Side-chain changes in a nanobody against an Enterococcus DUF2922 family protein

Our target is a DUF2922 family protein from Enterococcus, or possibly one domain of it: MTKLVAIFKTSEGKSHSWSYANPDTTKQPSEVKGLLERFAGLKLFKKDNVVLFDTVESAEYVETIETPIF

Our starting binder is a nanobody of 116 residues: QLQLVESGGGLVQAGGSMRLSCAASGTLDDYVVGWHRQAPGKQRELVAKIFLNLEYYDDSVKGRFTISRDNTKNTVYLQMNSLKVEDTAVYYCAAVSVSNARIRYWGQGTQVTVSS

Predicted complex (target, then binder):
Amino acid sequence: MTKLVAIFKTSEGKSHSWSYANPDTTKQPSEVKGLLERFAGLKLFKKDNVVLFDTVESAEYVETIETPIF
Amino acid sequence: QLQLVESGGGLVQAGGSMRLSCAASGTLDDYVVGWHRQAPGKQRELVAKIFLNLEYYDDSVKGRFTISRDNTKNTVYLQMNSLKVEDTAVYYCAAVSVSNARIRYWGQGTQVTVSS
Repeated sequence: MTKLVAIFKTSEGKSHSWSYANPDTTKQPSEVKGLLERFAGLKLFKKDNVVLFDTVESAEYVETIETPIF
Repeated sequence: QLQLVESGGGLVQAGGSMRLSCAASGTLDDYVVGWHRQAPGKQRELVAKIFLNLEYYDDSVKGRFTISRDNTKNTVYLQMNSLKVEDTAVYYCAAVSVSNARIRYWGQGTQVTVSS
């Protein structure tokens, strides 16, 4: 299973992790970065006047492989 | 042009459950999709929104309502549980493009009436 994992900062500067399972891994890295940056630019998710996804710091794919013994 | 069609509204008794559907004419992957509601004499307010797997809920519905999406059907759902009379409103689906925030689509609305 592959997850897209991104670190965002809030408008107060606090970092937090977000992840999304089974992303489209055929996209170029610049396309993924652009989507995340445009999403943060919309400022659509707020709590108590704090923008939750204000800037994106980093993103990576994380693959988990489970090999059954039995 | 993305078209949004809401369905699932109707009359329900307080304490009951109802699921609203917002069917889109195309993929929702580039959109933040939200449910808004407008009660008589009140301004339209955001109820919940979803982008990929990011969910947001207004405090008035948190724990009672669940937003979800089915990527294979280009459909977003609002599962409403423990309904209260104050949930009575016209519910609207809206989609805002991540690529261009000037691009916003609204559905026609669906009436939800909660009787005591």

Let's get our bearings on the target. The site draws W18, S19 and Y20 from a strand, L35, R38, F39 and L42 from a helical stretch, and L44, F45, K46 and F53 from loops. Every structure and every shift in binding here is computed, and none is measured. Numbering runs sequentially along each chain, with no antibody scheme. Each round compares a variant with the parent sequence, meaning the best design so far, and all changes are to the binder.

1. We begin with A to E at position 101, in CDR3, and predicted affinity shows no departure from the parent sequence. Neither version settles into a reliable position on the target, so we have no contacts to compare. A small methyl group becomes a longer, negatively charged side chain to no visible effect, and we keep A101.

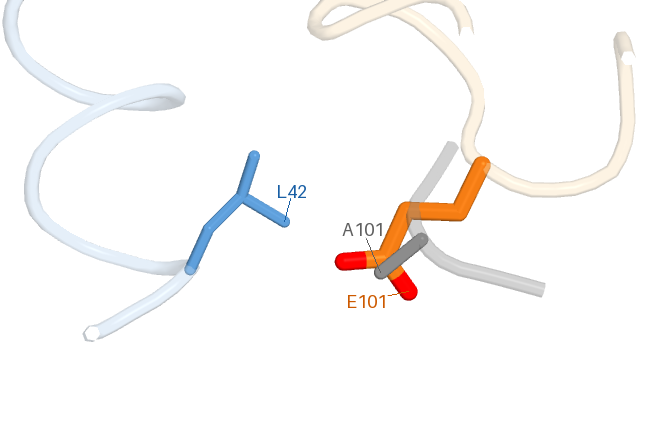
A to E at position 101 is shown with target L42, with the old side chain in gray, the new one in orange and the target residue in blue. In every panel, a dashed line is a polar contact in that particular model; the description keeps to bonds found in a majority of the models.

2. A change is made to the binder: S to I at position 97, also in CDR3. The predicted outcome for binding is no change. Isoleucine offers more hydrophobic surface than serine, but the binder's placement remains uncertain, and we cannot say whether that surface meets anything. S97 stays.

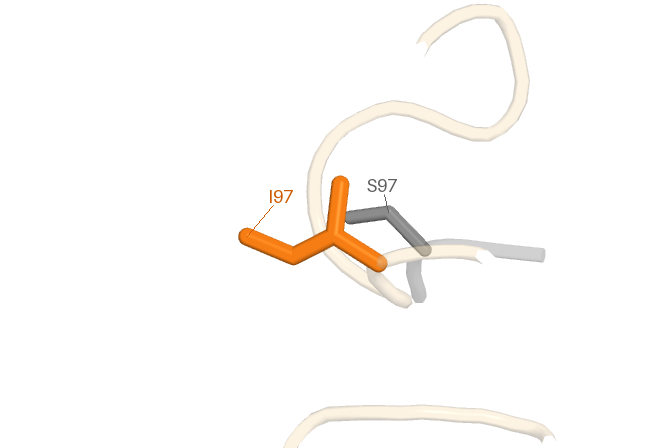
S to I at position 97 is shown, with no target residue near enough to draw.

3. Now take S to E at position 99, which in the model is probably indistinguishable from the parent sequence. This time there is a pose to read: E99, in CDR3, rests against target R38 and forms a salt bridge with it. Why no gain? Perhaps pairing the charges only repays the cost of taking water away from them. We keep the serine.

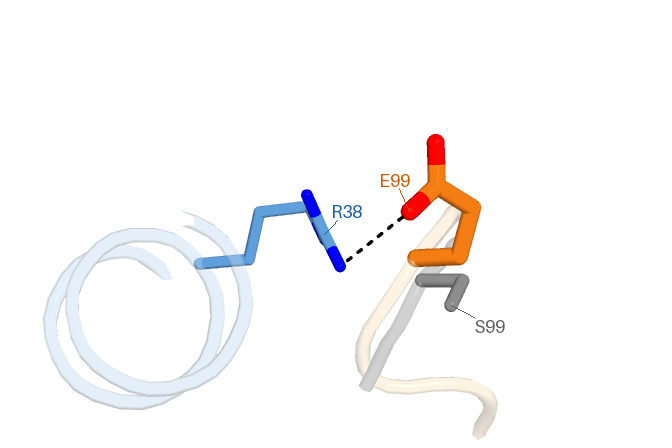
S to E at position 99 is shown with target R38.

4. For F to L at position 51 together with N to E at position 53, predicted binding goes down. CDR2 gives up an aromatic ring and takes on a negative charge. With no dependable pose before or after, contacts cannot explain the result, and this round cannot divide the blame between the changes. Neither goes forward.

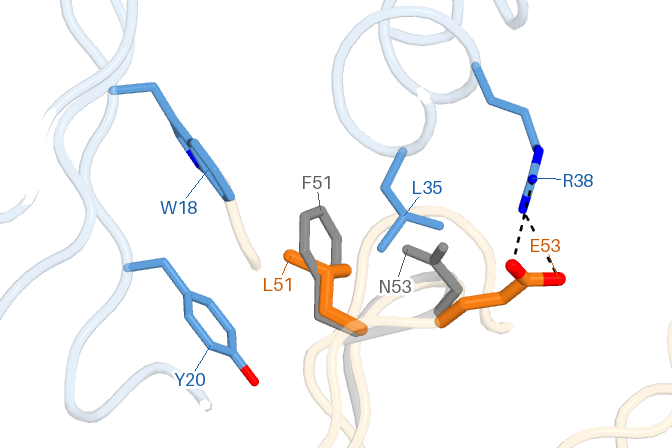
F to L at position 51 and N to E at position 53 are shown with target W18, Y20, L35 and R38, the old binder laid onto the new pose.

5. With Y to D at position 56, the computed binding outlook is likely positive. Where the parent sequence has no clear placement, this variant docks with D56, in CDR2, against target F45. Aspartate is hardly a natural partner for a phenyl ring, so the benefit may come from removing a bulky tyrosine that gets in the way. This becomes the parent sequence.

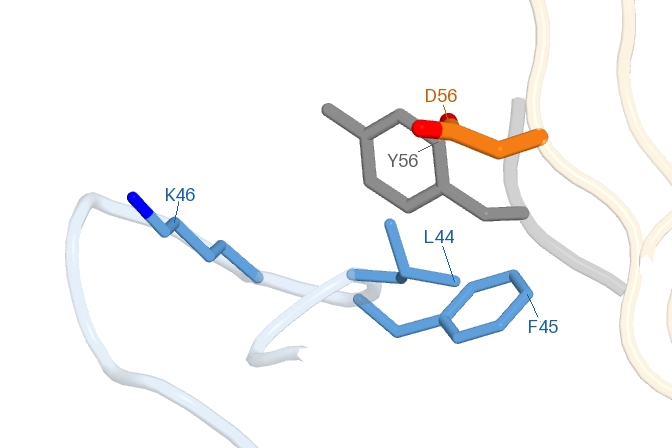
Y to D at position 56 is shown with target L44, F45 and K46.

6. On L to N at position 54, the prediction flags a possible affinity loss, and a large one. L54, in CDR2, sits among the aromatic rings of target W18, F39, F45 and F53. With asparagine, the model can no longer place the binder reliably. The side chains are similar in size, which suggests that the trouble is putting a polar amide in an oily pocket. We keep L54.

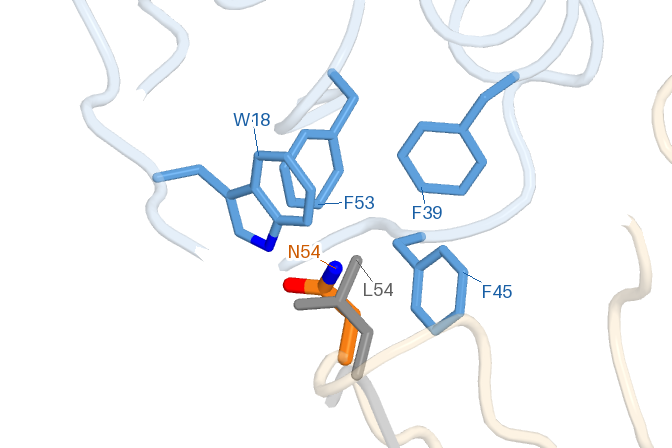
L to N at position 54 is shown with target W18, F39, F45 and F53.

7. For L to Y at position 54, predicted affinity declines from the parent sequence. Tyrosine still meets target F45 and F53 and reaches target L52, but it loses leucine's contacts with target W18 and F39. A long, flat side chain with a polar tip seems to fit this pocket poorly, even though the lining is aromatic. The leucine stays.

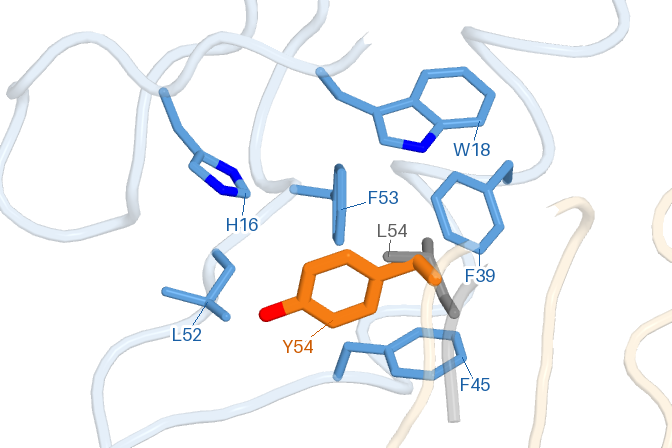
L to Y at position 54 is shown with target H16, W18, F39, F45, L52 and F53.

8. The next change is K to F at position 49, in CDR2, and the expected outcome for binding is a decline. K49 lies along target L44 and F45 and hydrogen-bonds to the L44 backbone. Phenylalanine keeps the packing but cannot make that bond, and binder F51 also loses touch with target F45. Elsewhere, binder D30 gains a salt bridge to target K27, while binder R69 and S99 gain hydrogen bonds to target Y20 and R38, respectively. Apparently these do not cover the losses, and we keep K49.

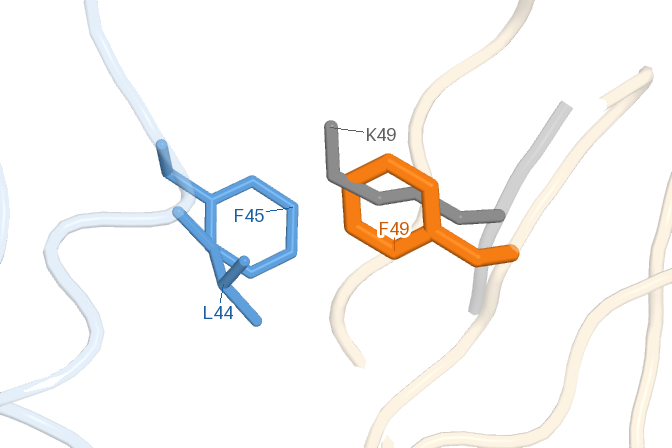
K to F at position 49 is shown with target L44 and F45.

9. Consider K to R at position 49: modelled binding is probably no different from that of the parent sequence. Arginine keeps both the packing against target L44 and the bond to its backbone, though it gives up target F45. Set beside the phenylalanine variant, this suggests that donating the hydrogen bond matters more here than touching F45. With nothing gained, lysine remains.

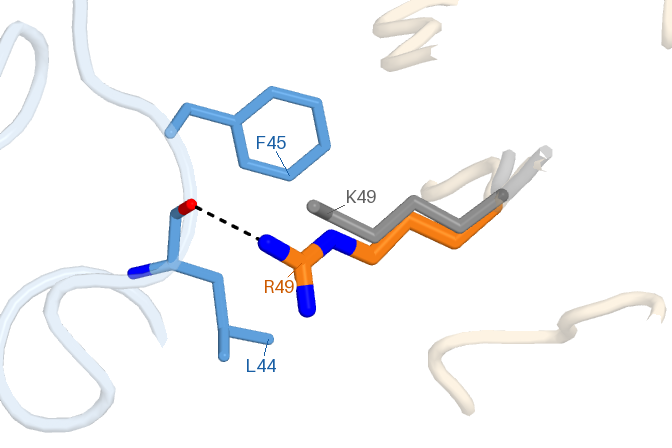
K to R at position 49 is shown with target L44 and F45.

10. With L to I at position 54, predicted binding goes up sharply. Isoleucine touches the same target residues as leucine: W18, F39, F45 and F53. The new contacts appear elsewhere, as binder V32 meets target F45, and binder S99 leans against target R38 and hydrogen-bonds to it. Moving the side chain's branch closer to the backbone may let the whole binder seat more snugly. I54 joins the parent sequence.

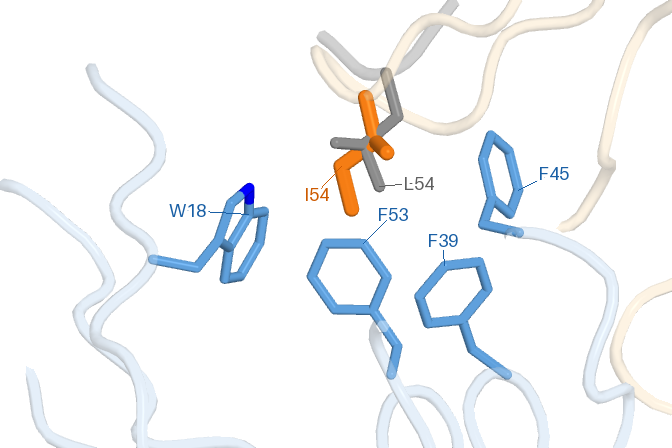
L to I at position 54 is shown with target W18, F39, F45 and F53.

11. For S to P at position 99, the modelled binding outlook is likely positive. Serine's hydrogen bond and packing with target R38 give way to proline resting on target L35, and binder D30 now reaches L35 as well. Proline's nonpolar ring suits a leucine neighbor, and it may also stiffen CDR3 in a useful shape. We carry P99 forward.

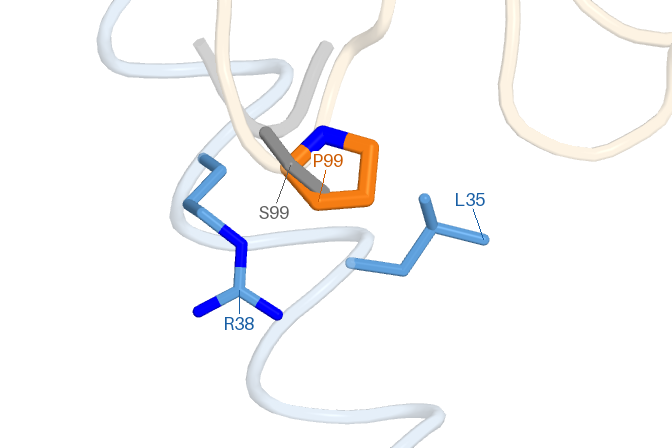
S to P at position 99 is shown with target L35 and R38.

12. On V to R at position 32 with I to M at position 50, the prediction flags a possible large loss of affinity. V32, in CDR1, nestles against target L44 and F45, while I50, in CDR2, only grazes F45. The variant has no trustworthy pose. Forcing a long, charged arginine onto that hydrophobic patch is a plausible cause, but the changes come together, so we cannot clear the methionine. Both are dropped.

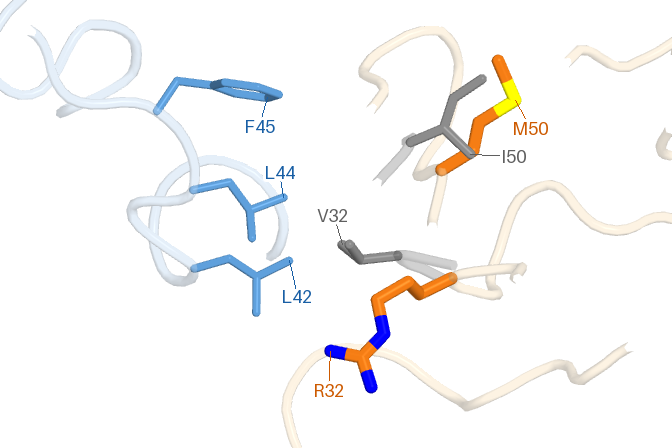
V to R at position 32 and I to M at position 50 are shown with target L42, L44 and F45.

13. For F to M at position 51, computed affinity shows a steep decline from the parent sequence. F51, in CDR2, spans target L35 and F39 on the helix and F45 in the loop. With methionine, the docking becomes uncertain. Methionine is hydrophobic too, but a slim, flexible chain probably cannot stand in for a broad, rigid ring. F51 stays.

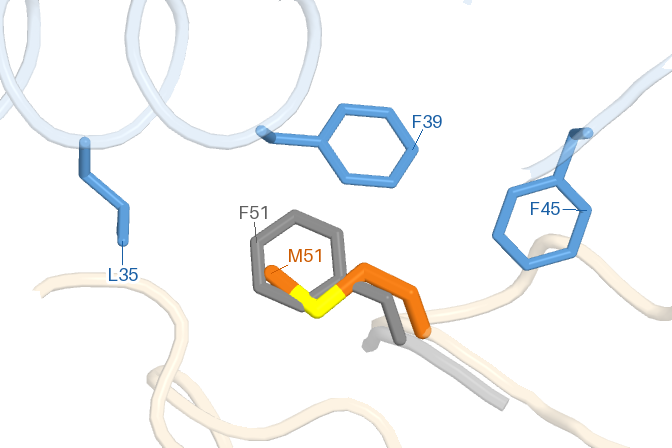
F to M at position 51 is shown with target L35, F39 and F45.

14. A change is made in CDR3: V to T at position 98. The predicted outcome for binding is a large decline. Valine presses against target L35, R38, F39 and L42, whereas threonine holds only R38 and L42. Binder D30 also loses its salt bridge with target K27 and its contact with L35. Valine and threonine have nearly the same shape, so the likely cost is a hydroxyl replacing a methyl on a largely hydrophobic helix face. We keep V98.

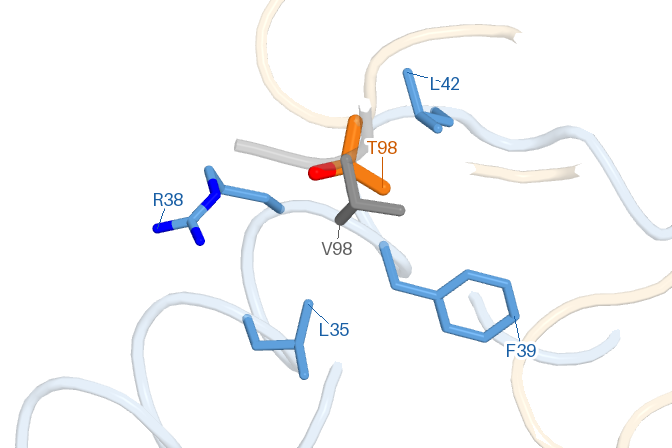
V to T at position 98 is shown with target L35, R38, F39 and L42.

15. Now take F to I at position 51, where modelled binding is probably far looser than for the parent sequence. The ring's contacts with target L35, F39 and F45 are replaced by no pose we can rely on. Since neither flexible methionine nor branched isoleucine substitutes, this position seems to need the size and flat face of phenylalanine, which we retain.

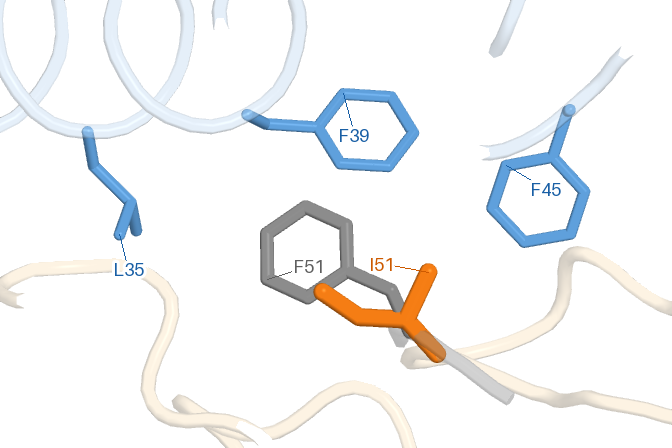
F to I at position 51 is shown with target L35, F39 and F45.

16. With N to L at position 53, predicted binding goes down a long way. N53, in CDR2, tucks against target W18 and Y20 and hydrogen-bonds to W18 and to the backbone of target S19. Leucine has similar bulk, but its side chain cannot form those bonds, and the binder's placement becomes unclear. The amide probably anchors this loop to the target's strand, and we keep it.

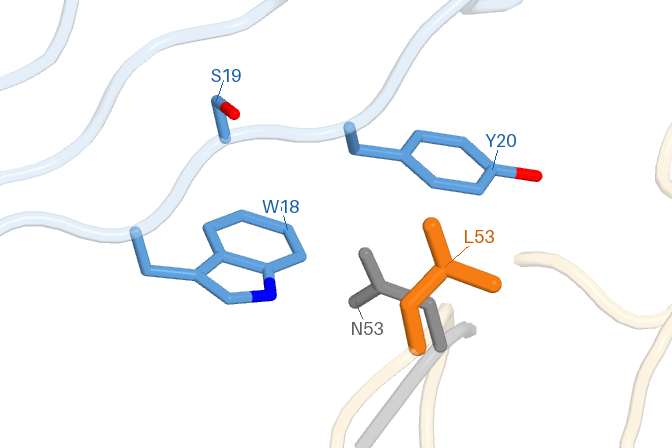
N to L at position 53 is shown with target W18, S19 and Y20.

17. For D to T at position 30 with V to L at position 96, the computed binding outlook is likely positive. In CDR1, T30 keeps the contact with target L35 but gives up aspartate's salt bridge to target K27. In CDR3, V96 has no consistent partner on the target, while the longer L96 just brushes target L42 and L44. Both changes may suit the hydrophobic surface, though we cannot credit either alone. Both are kept.

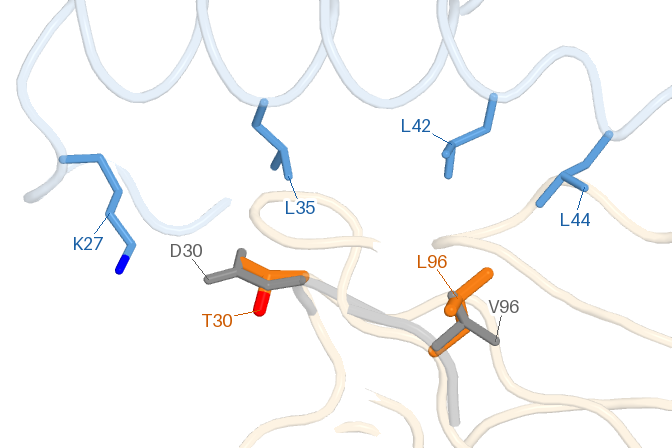
D to T at position 30 and V to L at position 96 are shown with target K27, L35, L42 and L44.

That variant ranks highest in the series: QLQLVESGGGLVQAGGSMRLSCAASGTLDTYVVGWHRQAPGKQRELVAKIFLNIEDYDDSVKGRFTISRDNTKNTVYLQMNSLKVEDTAVYYCAALSVPNARIRYWGQGTQVTVSS

It differs from the start by T30, I54, D56, L96 and P99. It is predicted to bind far better, and its interface is modelled with confidence.

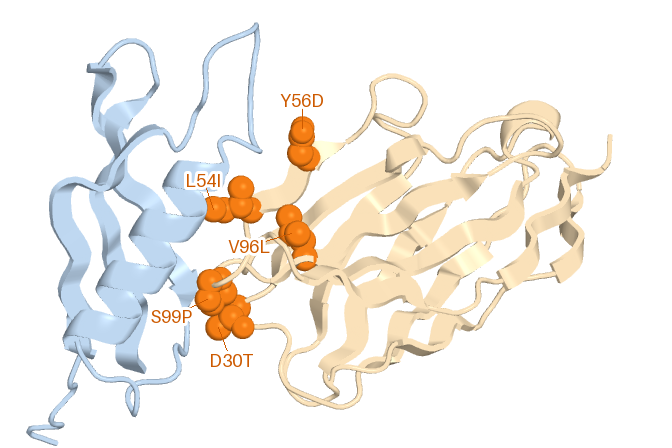
The whole final complex is shown with the target in pale blue, the binder in pale orange and the side chains that differ from the start as orange spheres.

So what does this target want from a binder? The predictions favor a closely fitted hydrophobic center, supplied mainly by CDR2 and CDR3. That means isoleucine at position 54 among target W18, F39, F45 and F53, phenylalanine at 51 across target L35, F39 and F45, and valine at 98 against the helix. Around them, binder V32 covers target L44 and F45, and binder L52, which no round varies, lies against target W18 and Y20.

They also favor polar side chains that reach the target's backbone: asparagine at binder position 53 for S19, and lysine or arginine at 49 for L44. Elsewhere on the binder, they prefer aspartate to tyrosine at 56, proline to serine at 99, and T30 with L96 as a pair. Salt bridges seem to count for less, since the one to target R38 brings no predicted gain and the best design does without the one to target K27.

Finally, the predictions advise against polar side chains at binder positions 54 and 98, tyrosine at 54, aliphatic replacements for F51, and giving up the hydrogen bonds at 49 or 53. They also disfavor R32 combined with M50. Hydrophobicity alone appears insufficient at the center of this site, where even leucine and isoleucine are far apart in predicted binding.